User: A single histidine stands among the tyrosines and arginines on one face of my target, a putative MerR-family transcriptional regulator from Actinomycetes. I have a 64-residue minibinder to go with it.

Target sequence: MDDPVHASCGEPVVDPLAGEDCAGTLTIAEAAAATGVSTHTLRYYERAGLMRDPVARATSQHRRYSADDIRWVTFLTRLRMTGMPIREMARYARLAGAGEGNEADRLALLTEHRRRVLERLDEVQRNLAAIDKKIAVYQERIDR

Starting binder: GPVEEAIEWIILLILAYDFKKMSEEEIRKIALELLKEQPYIFSPEEKKEIIDTVMKYLLKKKAQ

Computed backbone of the complex, before any changes:
């Protein structure tokens, strides 16, 4: 008797992007690969309350990440990569996890972050222009 | 600045582990992995400063 045990509707989905009505099934290692962050960062996001929804656990107690979790981690990582302080990231995550009614607060937080990012971008662009001028000088010398 | 931010992030994440049960080698390995994911490009001198500072702090805390 070699019958595999198959659950009916409701079994874990091994591809959370494919979409059944089951909870996501990416392991922490697979989620790290999908999001480009380390497993250490994923554990921290969960422990520090930065995940919008609780991360599911398998029977073995291993973390299971849904497609929604992956999209959320990707967004948090963009906030981190554009220089948002961790306390502001945590405030944003709390507002997002609290449901409807705080869209104005979330908007205000992201709008101020955007302003700071644009200031930094403008500074980088000015510095790049100075580099471009230097490159043009050297290119002229080489092309002579 | 970016060096200080990287140090704070790496320390914060490692403190979230039960790091006192980890060997110095394990702590260093994690710190190096976290350094790779920082949003800044660091010189070799800055990378050394970051890791040295992180390890000094964490090994002191581990001994307490």
């Amino acid at each position: 008797m070699d019958d595999p045990v198959h659950a009916s509707c409701g079994e874990p989905v091994v591809d959370p992007l494919a979409g059944e009505d089951c909870a996501g099934t990416l392991t922490i290692a697979e989620a790290a690969a999908a999001t480009g962050v380390s497993t250490h960062t994923l554990r921290y996001y969960e422990r520090a309350g930065l995940m919008r929804d609780p991360v599911a656990r398998a029977t073995s107690q291993h973390r299971r990440y849904s497609a929604d979790d992956i999209r959320w981690v990707t967004f948090l990582t963009r906030l981190r990569m554009t220089g948002m302080p961790i306390r502001e990231m945590a405030r944003y995550a709390r507002l997002a996890g609290a449901g409807e009614g705080n869209e104005a607060d979330r908007l205000a937080l992201l709008t101020e972050h955007r302003r700071r990012v644009l200031e930094r971008l403008d500074e980088v662009q000015r510095n790049l222009a100075a580099i471009d001028k230097k490159i043009a000088v050297y290119q002229e010398r080489i092309d002579r | 600045g970016p060096v200080e931010e990287a140090i704070e992030w790496i320390i914060l994440l490692i403190l979230a582990y039960d790091f006192k049960k980890m060997s110095e080698e394990e702590i260093r390995k994690i710190a190096l992995e976290l350094l790779k994911e920082q949003p800044y490009i660091f010189s070799p001198e800055e990378k050394k400063e970051i890791i040295d500072t992180v390890m000094k702090y964490l090994l002191k805390k581990k001994a307490q």

How should I read your answers about replacements in the binder?

Reply: As predictions: every structure and binding effect here is computed, and none of these binders has been made or assayed. Each mutant is compared with the template, meaning the best design so far. The first template is the starting binder, which has no reliably modelled position on the target.

User: Suppose the template acquires Leu34Tyr. Which way does binding move?

Reply: Downward, most likely. This puts a large aromatic ring in place of an aliphatic side chain on the binder's second helix. Neither version docks convincingly, so no contact explains the drop. Leu34 stays.

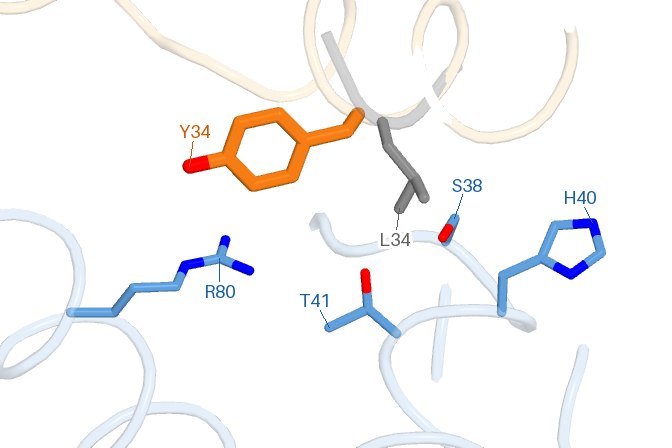
Leu34Tyr near target Ser38, His40, Thr41 and Arg80, with the old side chain gray, the new one orange and target residues blue. Each close-up shows one of several predicted models, with close polar atoms joined by dashes; the discussion ignores those that don't recur across predictions.

User: Would Trp9Asn be worth keeping for binding purposes?

Reply: No, predicted binding declines. The binder's first helix trades its largest hydrophobic side chain for a small polar one. Losing that greasy surface may be the cost, but the placement is uncertain both before and after.

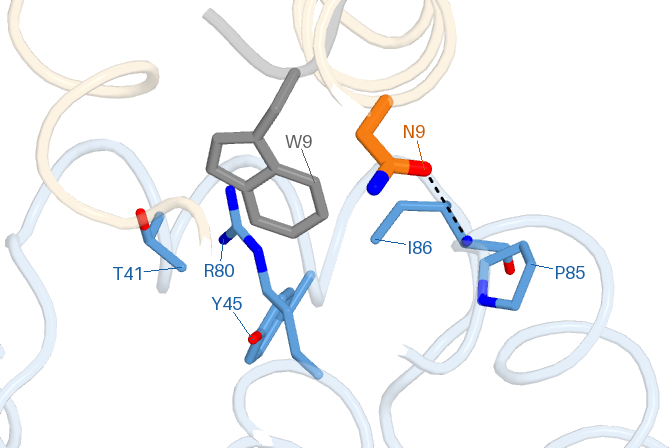
Trp9Asn with target Thr41, Tyr45, Arg80, Pro85 and Ile86.

User: True or false: Ile30His makes it a weaker binder.

Reply: True, it is predicted to be weaker. A polar ring replaces a branched hydrocarbon on the second helix. The binder still has no dependable pose, which leaves the reason open.

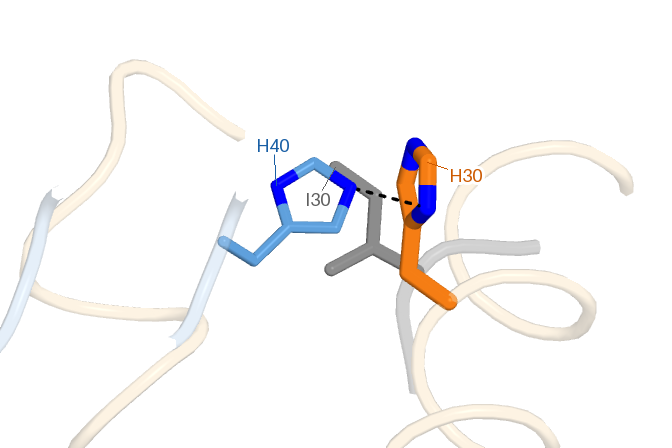
Ile30His beside target His40.

User: How would you categorise Leu34Gln: affinity-enhancing, reducing or neutral?

Reply: Neutral, as modelled. Flexible, polar glutamine fares about as well as leucine, where tyrosine does worse. With no settled interface for any of them, that says little about the target's preferences, and the template keeps leucine.

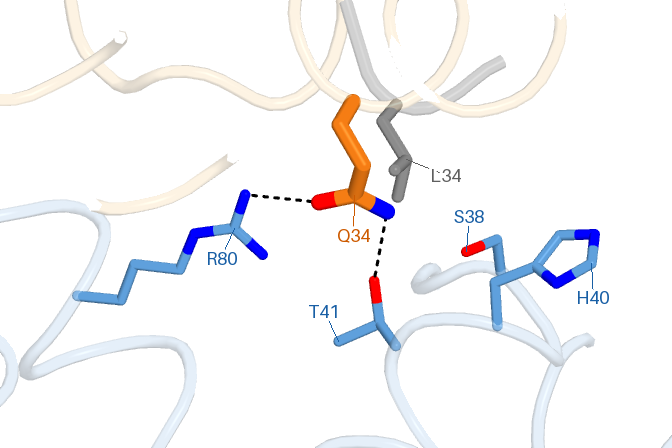
Leu34Gln with target Ser38, His40, Thr41 and Arg80.

User: Is binding gained or reduced with Glu33Asn and Glu37Asp together?

Reply: Reduced, by prediction. Both second-helix side chains get shorter, and position 33 also loses its charge. There are no trustworthy contacts to compare, and neither replacement can be singled out. Both glutamates remain.

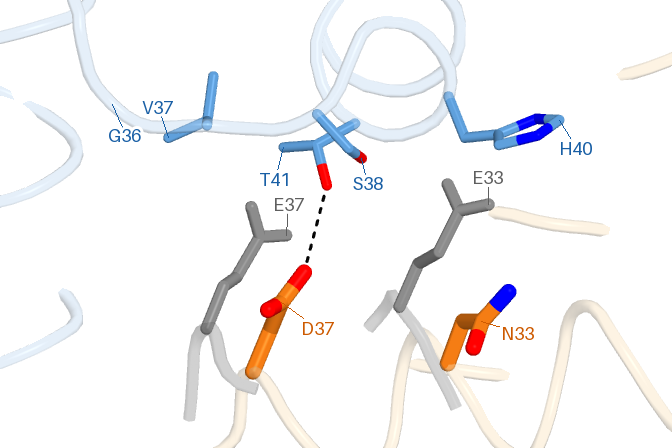
Glu33Asn and Glu37Asp with target Gly36, Val37, Ser38, His40 and Thr41.

User: If the template takes on Leu13Val, where does binding go?

Reply: Sharply upward, the prediction says. With leucine there is no clear docking arrangement; with valine the binder settles, and this first-helix side chain rests against the target's His40 and Tyr44. Valine is still hydrophobic but one carbon shorter, so it plausibly lets the helix approach two rings that leucine holds at a distance. This mutant becomes the template.

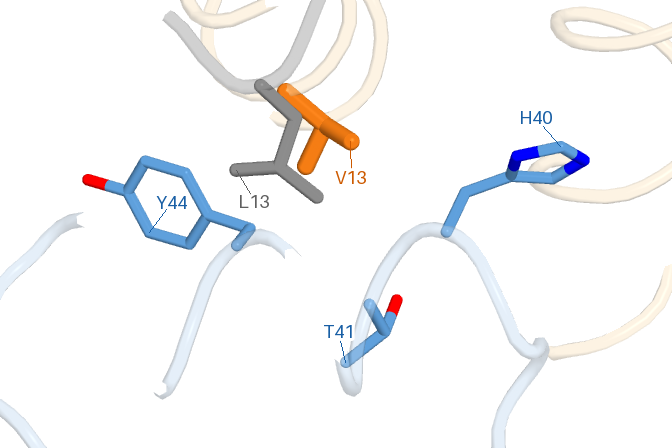
Leu13Val with target His40, Thr41 and Tyr44.

User: Is Glu37Pro one to adopt?

Reply: No, computed binding falls steeply. The binder's Glu37 lies against target Val37, hydrogen-bonds to Thr41 and to both the backbone and side chain of Ser38, and forms a salt bridge with Arg80. Proline replaces all that with a backbone hydrogen bond to Arg80, and the binder's Leu34 also comes away from target His40. Losing the carboxylate is the likely cause, though proline may disturb the helix too.

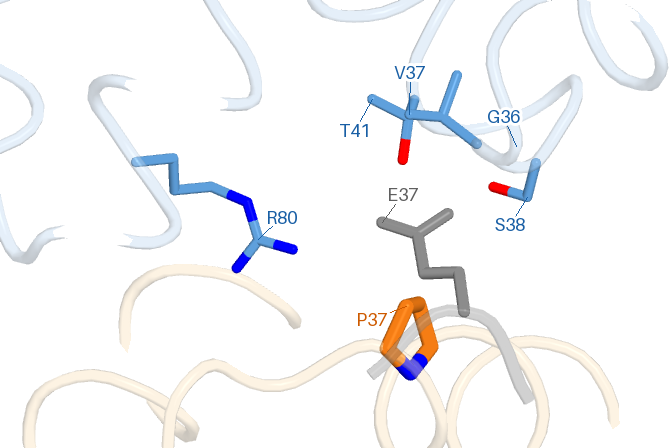
Glu37Pro with target Gly36, Val37, Ser38, Thr41 and Arg80.

User: True or false: Glu37Leu weakens binding.

Reply: True, and by a wide predicted margin. The binder no longer finds a reliable position at all. Leucine suits a helix but offers nothing to the target's Ser38 and Thr41 hydroxyls or Arg80's charge. Together with proline, this points to the polar network as the reason to retain Glu37.

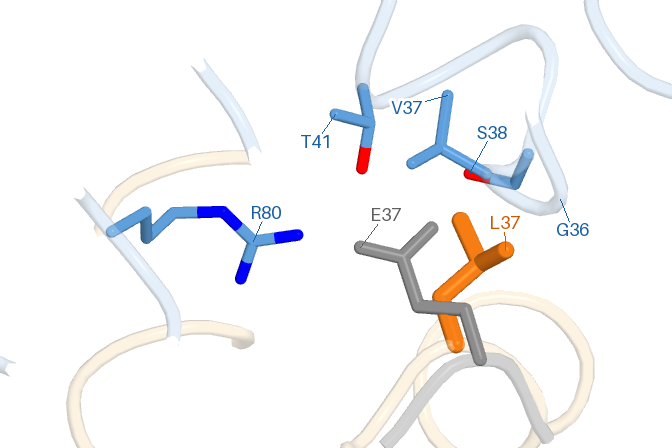
Glu37Leu laid onto the template's pose, with target Gly36, Val37, Ser38, Thr41 and Arg80.

User: Which affinity category does Leu12Asn fall into?

Reply: Affinity-reducing, in the model. Leucine on the first helix touches the target's Tyr44 and Ile86, and so does asparagine. The partners are unchanged, so the difference is presumably chemical: a polar amide is a poor match for an aromatic ring and a hydrocarbon side chain.

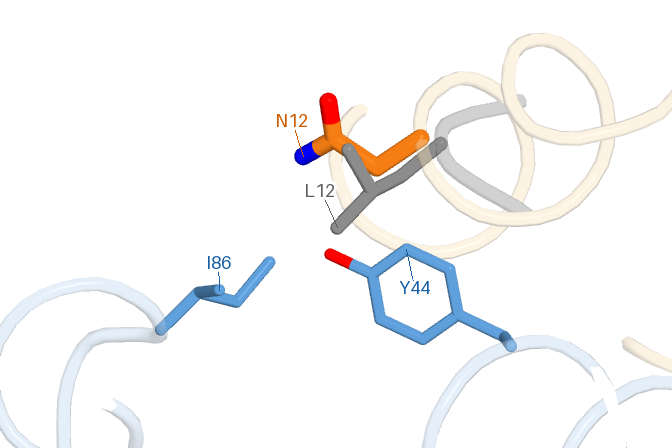
Leu12Asn with target Tyr44 and Ile86.

User: Does Glu5Tyr gain or lose binding?

Reply: It is predicted to gain. Glutamate, early in the first helix, has no lasting contact with the target. Tyrosine lies against target Gly83, Met84 and Ile86 and hydrogen-bonds to the Met84 backbone, while the binder's Glu8 picks up a contact with Ile86. A broad ring with a polar tip seems well suited to this loop and its accessible backbone. Tyr5 joins the template.

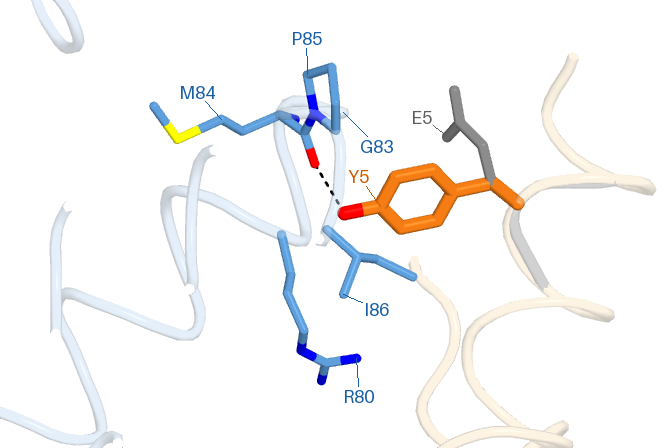
Glu5Tyr with target Arg80, Gly83, Met84, Pro85 and Ile86, the old binder laid onto the new pose.

User: Imagine Val13Phe in this template. Which direction then?

Reply: Far downward, most likely. Valine nestles against the target's His40 and Tyr44, whereas phenylalanine leaves the binder without a convincing pose. Both larger residues at this position, leucine and phenylalanine, have that effect, which suggests a tight space. Val13 stays.

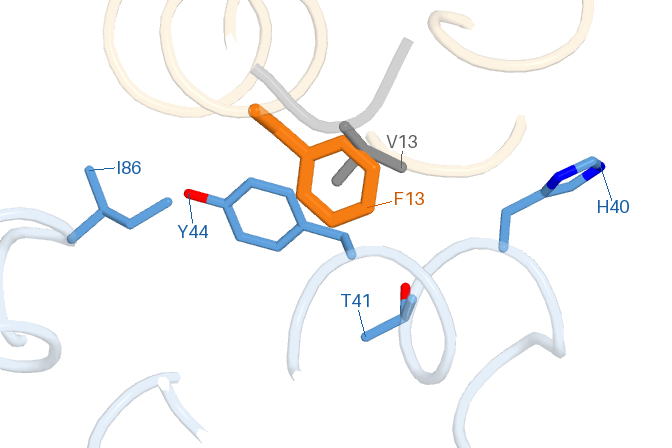
Val13Phe with target His40, Thr41, Tyr44 and Ile86.

User: Would Glu33Trp earn its place?

Reply: No, expected binding drops heavily. The binder's Glu33 both touches and hydrogen-bonds to target His40, and with tryptophan the docking as a whole becomes uncertain. The bulky indole may crowd the histidine, and it cannot accept a hydrogen bond as a carboxylate does.

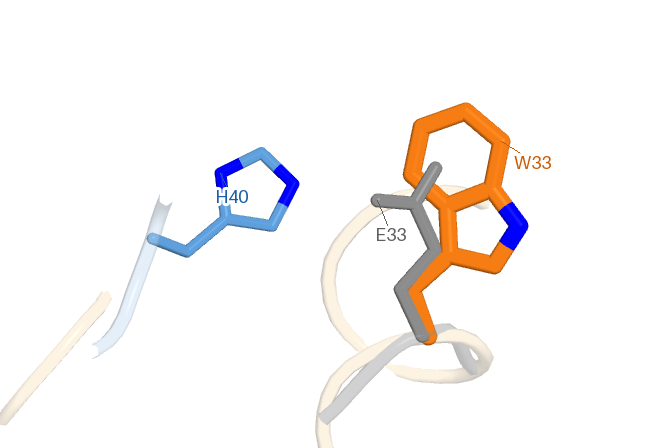
Glu33Trp laid onto the template's pose, beside target His40.

User: True or false: Ile30Met makes the binder weaker.

Reply: True, much weaker by prediction. Both side chains touch target His40, but with methionine the binder's Leu34 loses that histidine and its Tyr5 loses target Ile86. Branched isoleucine may brace the helices in a way that flexible methionine does not, although these contacts hardly account for so large a fall.

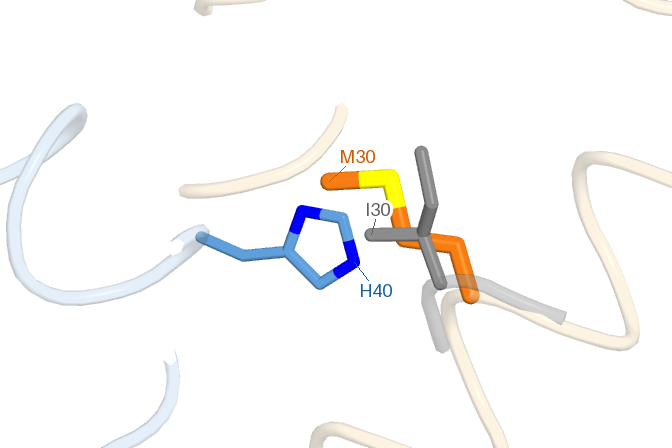
Ile30Met beside target His40.

User: Categorise the pair Trp9Phe and Tyr17Glu.

Reply: Affinity-neutral, as computed. The binder's Trp9 spans target Thr41, Tyr44, Tyr45, Arg80, Ile86 and Met89; the smaller phenylalanine keeps only Thr41, Tyr44 and Arg80. In the loop after the first helix, Tyr17 leans on target His40 and Arg43 and hydrogen-bonds to the histidine. Glutamate keeps that bond and exchanges the packing for salt bridges to target Arg43 and Arg47.

Elsewhere, the binder's Tyr5, Glu33 and Glu37 gain contacts with target Arg80, Ser38 and Thr41 respectively. Its Tyr5 and Glu8 lose target Ile86, and its Ala16 loses target Tyr44. Gains and losses may cancel, but the pair cannot reveal either replacement's own effect. The template is unchanged.

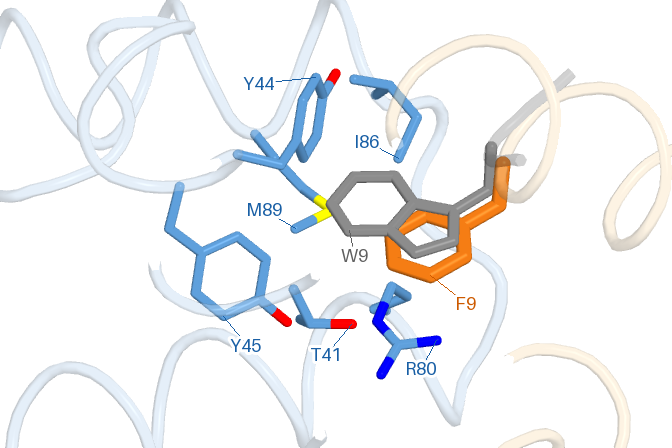
Trp9Phe with target Thr41, Tyr44, Tyr45, Arg80, Ile86 and Met89.

User: With Trp9Tyr, is binding gained or reduced?

Reply: Greatly reduced, in the prediction. Tyrosine hydrogen-bonds to target Thr41 and still meets Tyr44, Arg80 and Ile86, but gives up tryptophan's reach to Tyr45 and Met89. The binder's Tyr5 gains target Arg80, while both it and Glu8 lose Ile86. Since phenylalanine is tolerated in the paired mutant, ring size alone seems an unlikely explanation. The hydroxyl may sit poorly in this largely hydrophobic hollow despite its hydrogen bond.

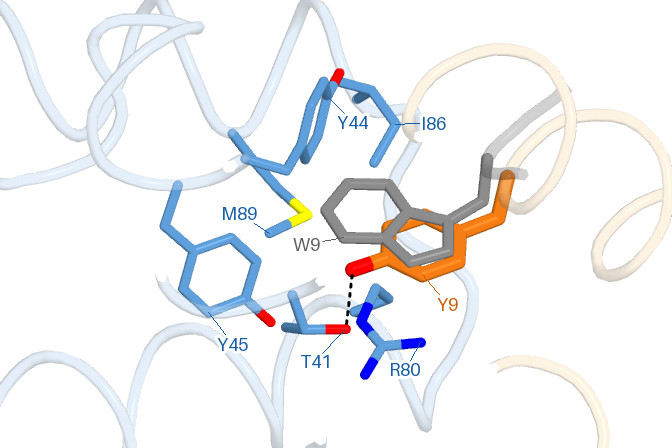
Trp9Tyr with target Thr41, Tyr44, Tyr45, Arg80, Ile86 and Met89.

User: Suppose the template acquires both Leu12Met and Pro39Thr. How does binding move?

Reply: Upward, most likely. Methionine meets the target's Tyr44 and Ile86, as leucine does, and threonine in the loop after the second helix meets target Met81, as proline does. The binder's Tyr5 shifts from target Ile86 to Arg80. Methionine might mould better to its partners, or threonine might relax the loop, but the contacts do not settle which replacement helps. Both enter the template.

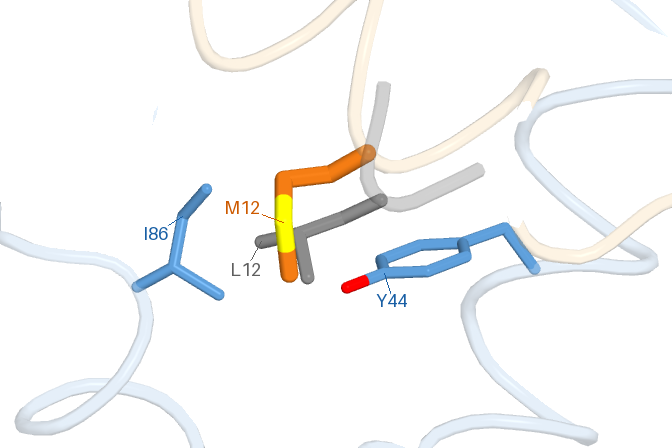
Leu12Met with target Tyr44 and Ile86.

User: Would Tyr17Glu alone be worth keeping?

Reply: Not especially; predicted binding barely changes. Glutamate preserves the hydrogen bond to target His40, gives up tyrosine's packing there, and adds salt bridges to target Arg43 and Arg47. Meanwhile the binder's Glu33 leaves His40 for target Ser38, and its Glu37 loses a hydrogen bond to that serine. The new charge pairs may simply offset those losses, so Tyr17 stays. This also hints that Trp9Phe is roughly neutral, though the templates differ.

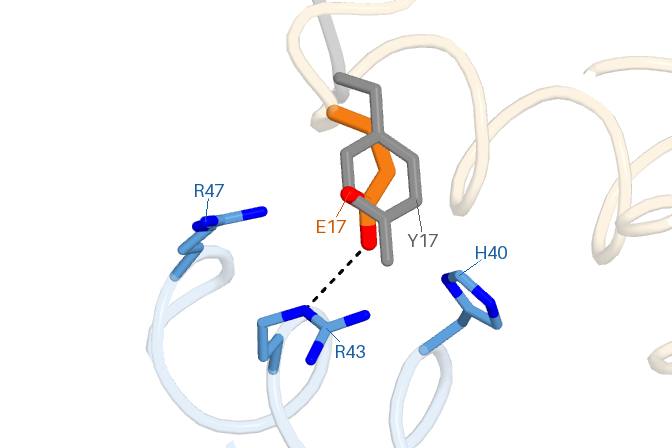
Tyr17Glu with target His40, Arg43 and Arg47.

User: Which design comes out best overall?

Reply: The one carrying Leu13Val, Glu5Tyr, Leu12Met and Pro39Thr. It is predicted to bind far better than the starting binder, with a confidently modelled interface.

Its sequence is: GPVEYAIEWIIMVILAYDFKKMSEEEIRKIALELLKEQTYIFSPEEKKEIIDTVMKYLLKKKAQ

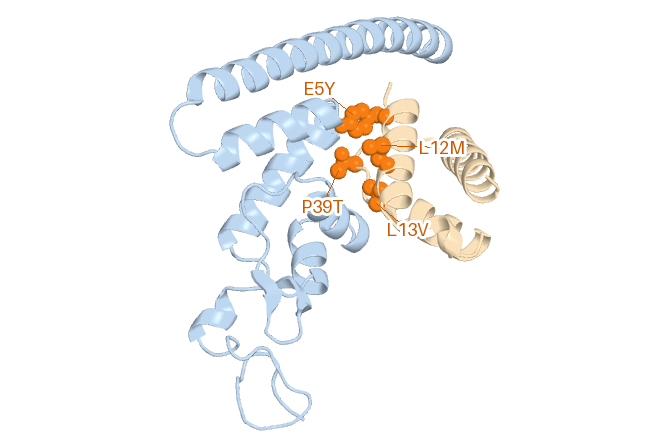
The final complex, with the target pale blue, the binder pale orange and the side chains that differ from the start as orange spheres.

User: So what does this target want from a binder?

Reply: The predictions favor a hydrophobic first helix fitted closely against the target's Tyr44. Binder position 13 needs a small side chain, valine, beside target His40 and Tyr44. Position 9 favors a hydrophobic aromatic, with tryptophan reaching target Thr41, Tyr44, Tyr45, Arg80 and Ile86. Position 12 suits leucine or methionine against target Tyr44 and Ile86, and tyrosine at position 5 extends the interface to the target's Gly83 and Met84.

On the second helix, they favor glutamate at 37 for the target's Ser38, Thr41 and Arg80, with the binder's Ile30, Glu33 and Leu34 gathered around target His40. Binder position 17 accepts either tyrosine or glutamate.

The choices to avoid, on these predictions, are extra bulk at binder positions 13 and 33, asparagine at 9 or 12, tyrosine at 9, methionine or histidine at 30, and proline or leucine in place of the carboxylate at 37.